# Mutations in a minibinder against a Neisseria YclQ domain protein

The target was the putative ABC transporter solute-binding protein YclQ domain protein from Neisseria.

Target sequence: MHLKDSAKERIDALAQIFGKQAEADKLKAEINASFEAAKAAALGKGLVILVNGGKMSAFGTGSHLGGWLHQDIGVPVADSSIKEKGNHGQPVTFEYIKKTNPDWLFVLDRSAAIGEEGKAAKDVLDNPLVAETTAWKKGQVVYLPPETYLAASGAQELLNASKQVTEAFNAAK

Starting binder sequence: MKGKRFYVVIVKDPLGRRHVFVYDENGNLLAAFFDPPFEALIKDMKLIAKEAPIEIYEEEVEQ

Backbone model:
């Protein structure tokens, strides 16, 4: 799944409808540039985690939530064995995160994304097992904006998320 | 008001799916999106249309 490509296709269709090709070209160029910047800055392997209350799911390259990071930006997967069914993550434990030992944790908070109360993802992940990971020790934990979960294919949301991860990658260097 | 005006009609079918139709100011259908990624479509439409006048209407089909 390539969220970047589906966004560009939508932008092209909208440009034709509204007669706004110049604006569309500019927006597509911004998306391309932001993803190239993230790709150039990326260093190390990543694990994408959705936190839902006290439970966690991991996402790999075949999902909407993982595909933009792993396939479009090119962050190496920390675990190539993640089995994705449709666009559903694989349930995981804190021991799994420790054993996988990613260089980066990319975190989505489902409760925050859908406006439900619950323990914040940062508080869930702040525990002794996750603390043993390279990601945690180096502060390489990116809490993605909630709009990434709900509207990840929207152009502005893609730009915001890409900028955030680029800034995180550059700060770690 | 300068430039073209557009009408966007959002139709919710009995299964809860939303379809989006875009018309010009004369009522001619310019495009139809059937069960699209709705939030992404609307947000990107506003970005691309910029200051173009758009009127948005919501309708439900009863079944």

Every structure and effect reported here came from computational prediction of the interface, not from measurement.

## L41Y/D44E

The starting design served as the first reference. In its helix, Leu41 lay against target Arg10 and Leu14, while Asp44 formed a salt bridge with Arg10, touched Gly154 and Ala155, and hydrogen-bonded to the Ala155 backbone. L41Y/D44E was predicted to destabilize the complex severely. No reliable binding geometry emerged. A longer acid may have misplaced the carboxylate, or the tyrosine hydroxyl may have fitted poorly.

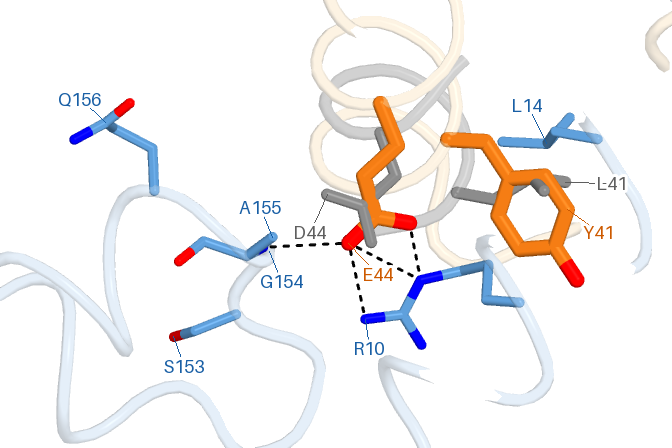
L41Y/D44E near target Arg10, Leu14 and Ala155, with old side chains in gray, new ones in orange and target residues in blue. These views use one predicted model apiece and draw its polar contacts as dashes; a bond that most other predictions lack is treated as absent in the text.

## F33Y/A49L

This variant altered binder Phe33, which met target Ile17 from the third strand, and Ala49, which met target Phe18 from the helix. The pair was expected to hurt greatly. Both new residues kept those partners, and Leu49 also reached target Lys20, but binder Ile48 lost target Leu14 and binder Ile54 lost Phe18. Despite gains elsewhere, either mutation may have disturbed the hydrophobic packing.

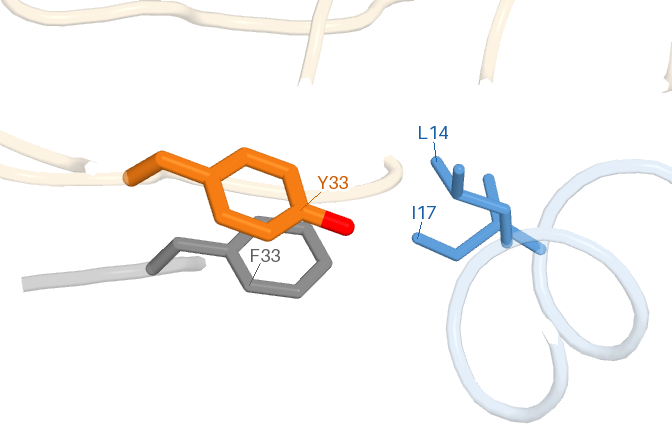
F33Y beside target Leu14 and Ile17.

## L30F/L47I

Binder Leu30, on the third strand, rested on target Ile17, and helical Leu47 rested on target Leu27. Marked destabilization was predicted for L30F/L47I. Phe30 retained Ile17, whereas Ile47 only grazed Leu27. The β-branched isoleucine may have lacked leucine's reach, although a cost from the larger Phe30 could not be excluded.

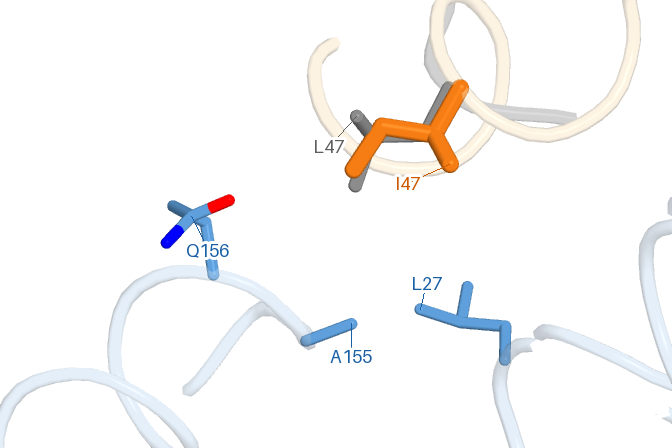
L47I with target Leu27, Ala155 and Gln156.

## F6S/K43A

Two binder side chains were shortened: first-strand Phe6, which contacted target Phe18, and helical Lys43, which formed a salt bridge with target Glu157. The change was expected to hurt. Ser6 made no persistent contact, Ala43 scarcely reached Glu157, and binder Asp44 lost its packing against target Ala155. Removal of hydrophobic cover, of the charge pair, or of both probably accounted for the result.

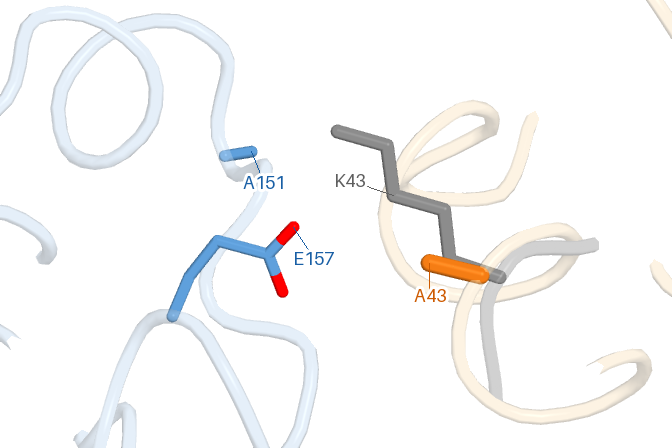
K43A near target Ala151 and Glu157.

## A31G/K43R

Binder Ala31 touched target Ile17 from the third strand, and Lys43 was paired with target Glu157. A31G/K43R was predicted to stabilize the complex and became the reference. Arg43 preserved the salt bridge, Gly31 barely brushed Ile17, and binder Phe33 gained contact with target Leu14. The guanidinium group may have engaged the acid more favorably, or losing the methyl group may have let the sheet settle closer.

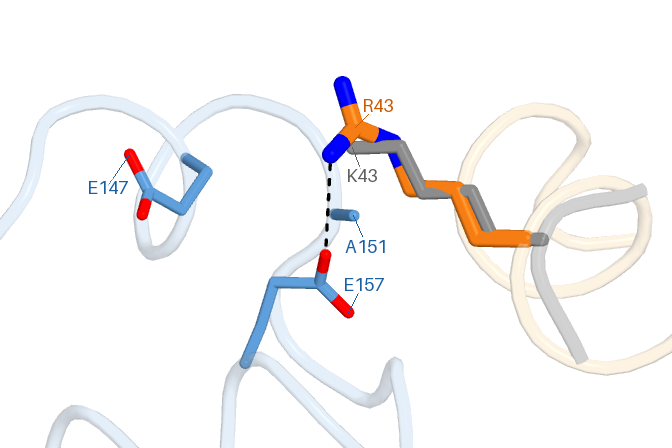
K43R with target Glu147, Ala151 and Glu157.

## L41I/A49I

Isoleucine replaced two residues of the binder helix: Leu41, which touched target Arg10 and Leu14, and Ala49, which touched target Phe18. The prediction was a less stable complex. Ile41 kept only Arg10, and although Ile49 stayed on Phe18, binder Ile48 lost Leu14 and binder Ile54 lost Phe18. The last two losses had also accompanied A49L, suggesting that a branched aliphatic residue at position 49 displaced its neighbors.

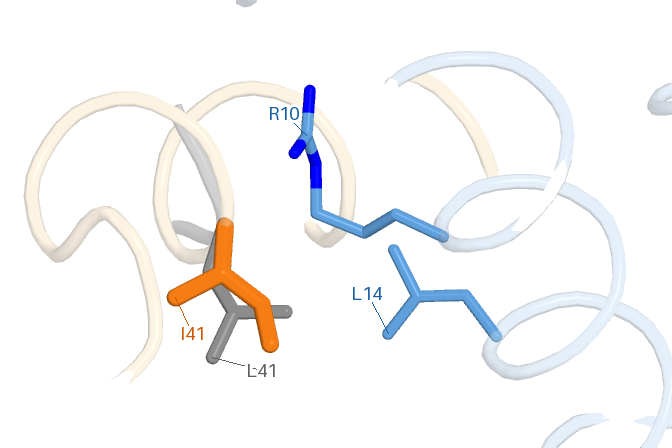
L41I beside target Arg10 and Leu14.

## F33L/D44H

In the reference, binder Phe33 covered target Ala13, Leu14 and Ile17, and binder Asp44 linked target Arg10 to the Ala155 backbone. F33L/D44H was expected to hurt substantially. The binder could not be placed with confidence, so its new contacts were unknown. Histidine would lack the negative charge that complemented Arg10, and leucine would offer less surface than the aromatic ring.

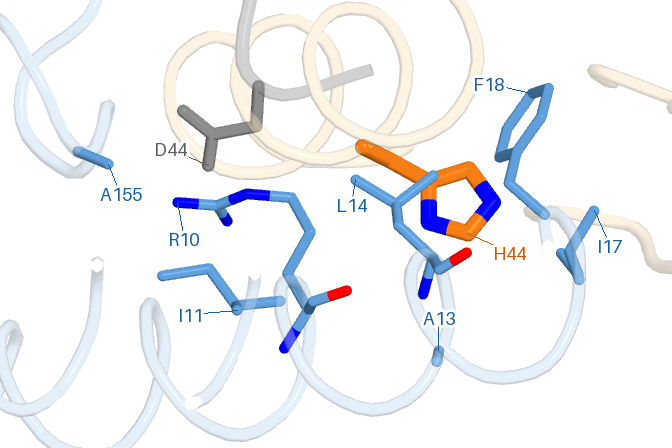
D44H, with the variant overlaid on the reference pose, near target Arg10, Leu14 and Ala155.

## P37T/E39M

Pro37, in a binder loop, lightly touched target Arg10 and Ser153, while helical Glu39 lay against target Ala151. P37T/E39M left predicted stability essentially unchanged and was not retained. Thr37 skimmed target Ala152, and Met39 remained on Ala151. These peripheral contacts apparently required neither the proline ring nor the negative charge.

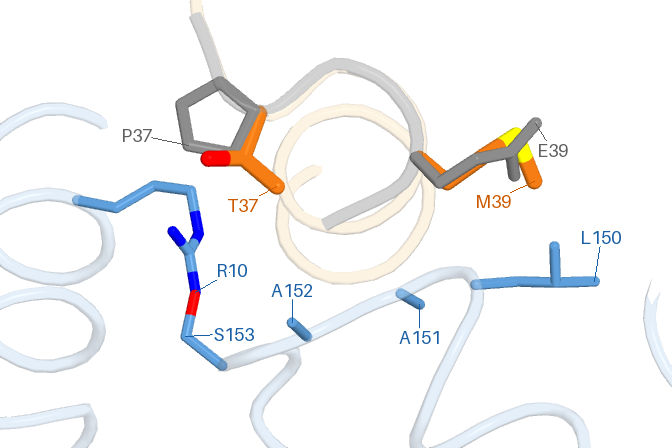
P37T/E39M with target Arg10, Ala151, Ala152 and Ser153.

## F6Y/E39A

This variant added a hydroxyl to binder Phe6, next to target Phe18, and trimmed binder Glu39, next to target Ala151. It was expected neither to help nor to hurt, and the reference stood. Tyr6 and Ala39 each kept the original partner. The ring probably supplied the same packing as before, and position 39 again appeared permissive.

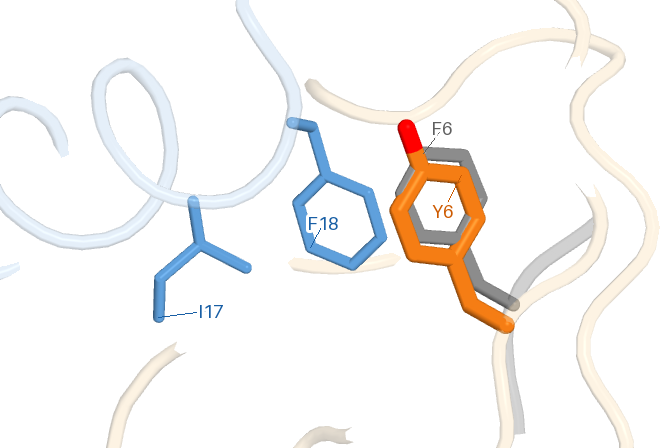
F6Y beside target Ile17 and Phe18.

## D44M/A49I

Both mutations fell in the binder helix, where Asp44 held target Arg10 and the Ala155 backbone and Ala49 faced target Phe18. Together they were predicted to destabilize the complex strongly. No dependable arrangement of the chains was found. Methionine could not reproduce the salt bridge, which was a likely cause, although A49I had also appeared in an earlier unfavorable variant.

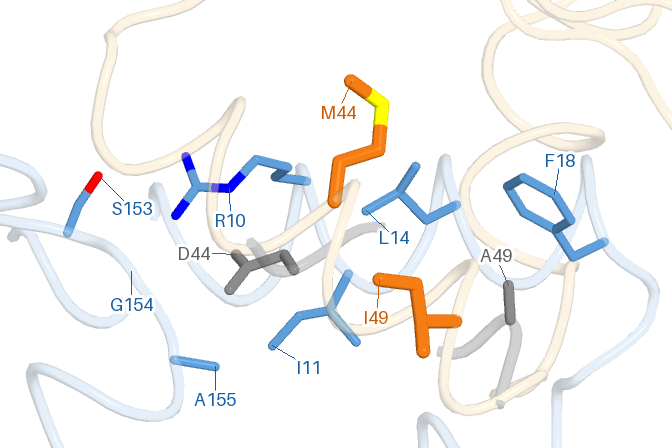
D44M/A49I superimposed on the reference pose, with target Arg10, Leu14, Phe18 and Ala155.

## F6L/L41F

Binder Phe6, adjoining target Phe18, and binder Leu41, adjoining target Arg10 and Leu14, exchanged residue types. No appreciable effect was predicted, and neither mutation was carried forward. Leu6 and Phe41 maintained those contacts; binder Ala40 gained packing against target Ala151, while binder Asp44 lost packing against target Ala155. Both mutated sites seemed able to accept either leucine or phenylalanine.

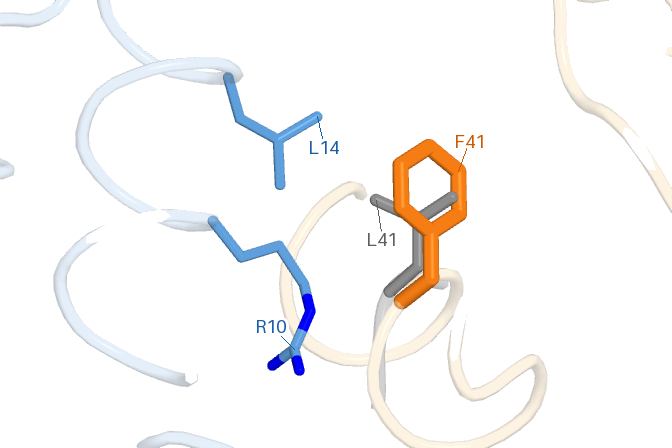
L41F against target Arg10 and Leu14.

## F33L/I48Q

Binder Phe33 spanned target Ala13, Leu14 and Ile17, and helical Ile48 sat among target Leu14, Lys20 and Ala24. A large loss of stability was predicted for F33L/I48Q. The binding mode became uncertain. A polar amide may have been poorly suited to the largely nonpolar site around position 48, but both variants containing F33L had now fared badly, so the missing ring was also a plausible cause.

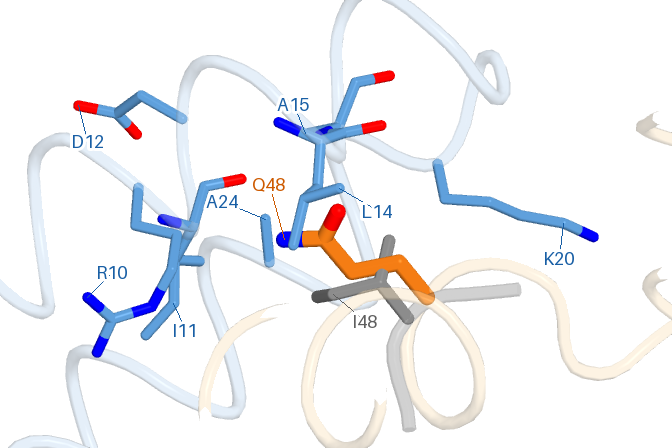
I48Q, with the variant laid over the reference pose, among target Ile11, Leu14, Lys20 and Ala24.

## A40D/I48V

In the binder helix, Ala40 made only glancing contact with target Arg10, Ala151, Ser153 and Gly154, whereas Ile48 packed against target Leu14, Lys20 and Ala24. A40D/I48V was expected to make little difference and was not adopted. Asp40 engaged all four neighbors, forming a salt bridge with Arg10 and hydrogen bonds to the Ser153 side chain and backbone. Val48 retained only Leu14, and binder Glu39 lost Ala151. The polar gains may have offset the reduced packing.

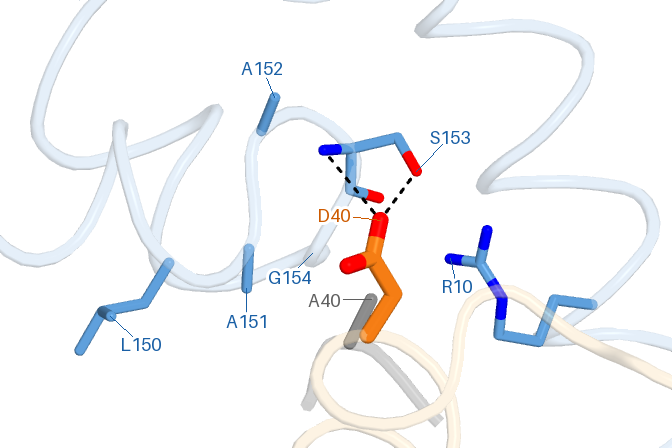
A40D with target Arg10, Ala151, Ser153 and Gly154.

## M45I/A52Y

Binder Met45 lay on target Leu14 and Phe18, while Ala52, in the loop after the helix, had no lasting target contact. M45I/A52Y was expected to help, and it became the reference, with A31G/K43R retained. Ile45 kept both partners, and Tyr52 packed against target Phe18 and Lys20 and hydrogen-bonded to the Phe18 backbone.

Elsewhere, binder Glu51 gained a salt bridge with target Lys20, binder Glu39 reached target Leu150, and binder Ile48 traded target Ala24 for Ile11. Binder Asp44 lost packing against target Gly154 and Ala155. Extension of the interface by the tyrosine was a plausible explanation, but its contribution could not be separated from that of Ile45.

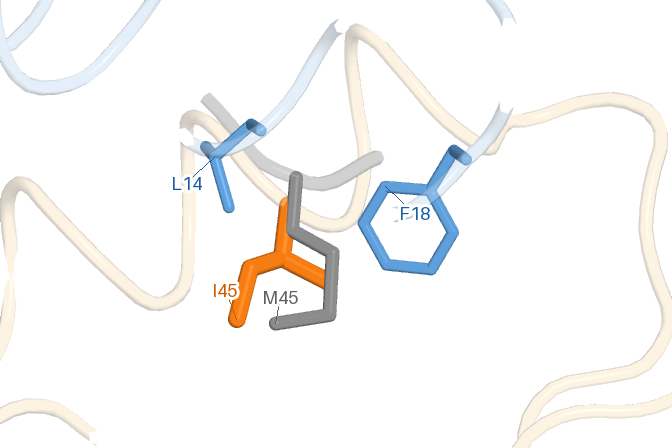
M45I beside target Leu14 and Phe18.

## A40L/I48V

Binder Ala40 still only skirted target Arg10, Ala151, Ser153 and Gly154, and Ile48 now contacted target Ile11, Leu14 and Lys20. The complex was predicted to be greatly destabilized by A40L/I48V. Leu40 packed against Arg10, Ala151 and Ser153, but Val48 lost Ile11, and binder Glu39 lost target Leu150 and Ala151. Unlike aspartate, leucine offered no polar bonds to compensate for the smaller valine, and it may also have crowded the target loop.

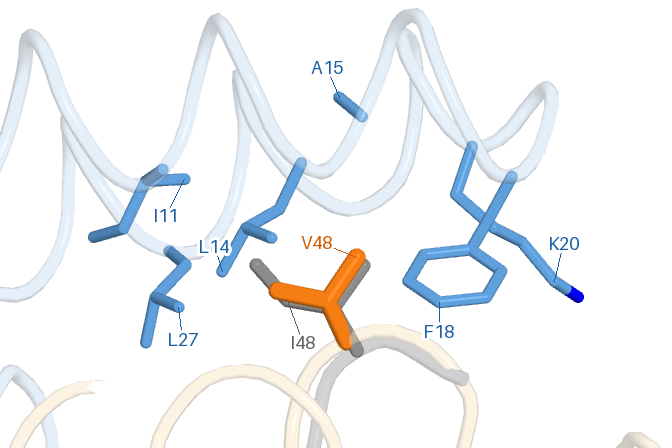
I48V among target Ile11, Leu14, Phe18 and Lys20.

## I48L/E51T

This variant changed binder Ile48, which touched target Ile11, Leu14 and Lys20, and the binder loop residue Glu51, which was paired with Lys20. Predicted stability stayed about level, so the reference was kept. Leu48 held Ile11 and Leu14, and Thr51 hydrogen-bonded to Lys20. An equally large aliphatic residue apparently sufficed at position 48, and the salt bridge seemed replaceable.

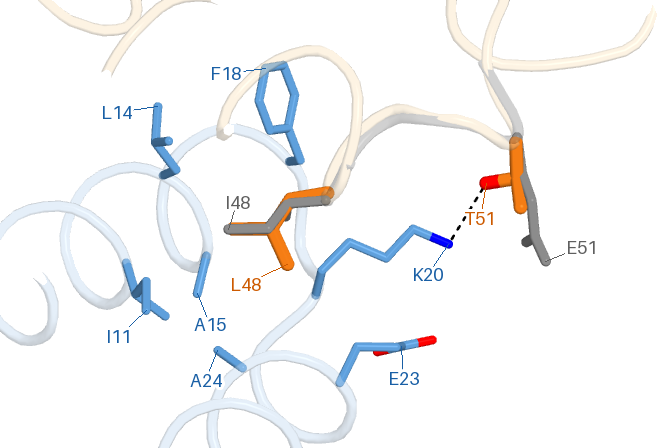
I48L/E51T near target Ile11, Leu14 and Lys20.

## A40S/D44Y

Binder Ala40 lay loosely beside target Arg10 and the loop around Ser153, while binder Asp44 bonded to Arg10 and the target Ala155 backbone. A40S/D44Y was expected to hurt severely. As with every other variant that replaced Asp44, no trustworthy pose was obtained. Exchanging a compact carboxylate for a bulky ring seemed a likelier cause than adding the serine hydroxyl.

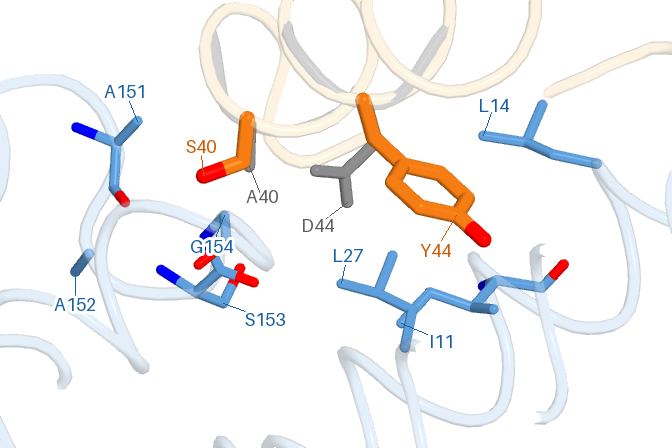
A40S/D44Y overlaid on the reference pose, with target Leu14, Ala151, Ser153 and Gly154.

## M1V/A49Q

The binder's N-terminal Met1 had no consistent contact with the target, and helical Ala49 touched target Phe18. M1V/A49Q was predicted to be roughly neutral and was not kept. Val1 likewise made no steady contact, Gln49 stayed on Phe18, and binder Tyr52 lost its packing against target Lys20. Size alone therefore did not seem limiting at position 49, where flexible glutamine may have fitted more easily than leucine or isoleucine.

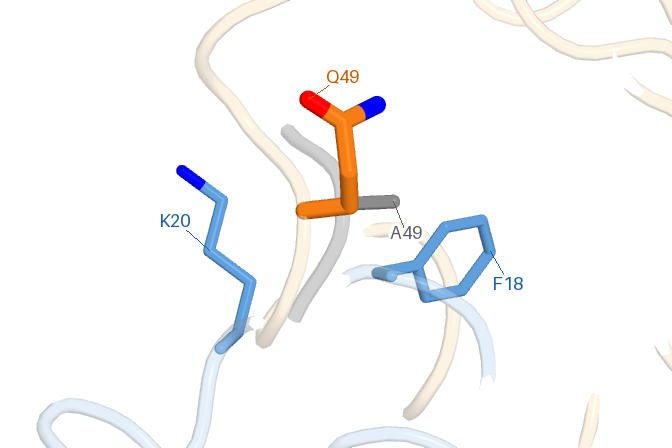
A49Q beside target Phe18 and Lys20.

## A31G/K43R/M45I/A52Y

The best design overall combined A31G/K43R with M45I/A52Y. It was predicted to form a far more stable complex than the starting design, and its interface was modelled with confidence.

Final binder sequence: MKGKRFYVVIVKDPLGRRHVFVYDENGNLLGAFFDPPFEALIRDIKLIAKEYPIEIYEEEVEQ

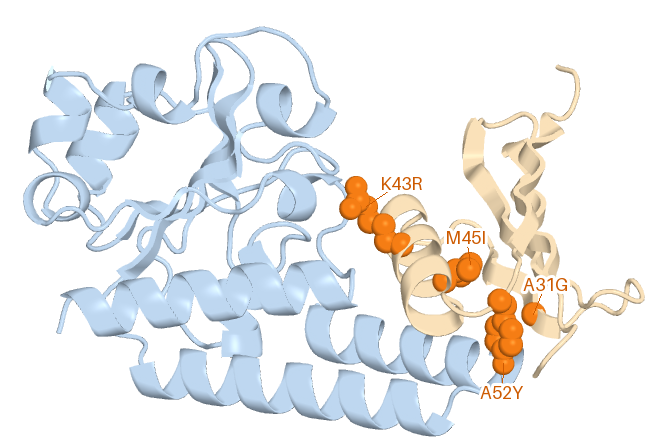
The final complex, with the target in pale blue, the binder in pale orange and the A31G/K43R/M45I/A52Y sites as orange spheres.

The predictions favored a binder that covered the target's hydrophobic helical surface at Ile11, Leu14, Ile17, Phe18 and Leu27. The binder sheet supplied Phe6, Val22, Leu30 and Phe33 for this purpose, and its helix supplied Leu41, Ile45, Leu47, Ile48 and Ala49. Tyrosine or leucine was tolerated at position 6, phenylalanine at 41 and leucine at 48. The preferred design also placed Gly31 near target Ile17, and Tyr52 against target Phe18 and Lys20.

Among polar contacts, the predictions favored a short acid at binder position 44, joining target Arg10 to the Ala155 backbone, and a positive residue at 43, opposite target Glu157. Binder positions 1, 37, 39 and 51 appeared more forgiving.

Because all mutations were made in pairs, individual preferences remained inferences. The predictions argued most consistently against replacing binder Asp44 or Phe33. They also disfavored variants carrying leucine or isoleucine at 49, glutamine at 48, tyrosine or isoleucine at 41, and the pairs L30F/L47I, F6S/K43A and A40L/I48V, each of which thinned an existing hydrophobic contact.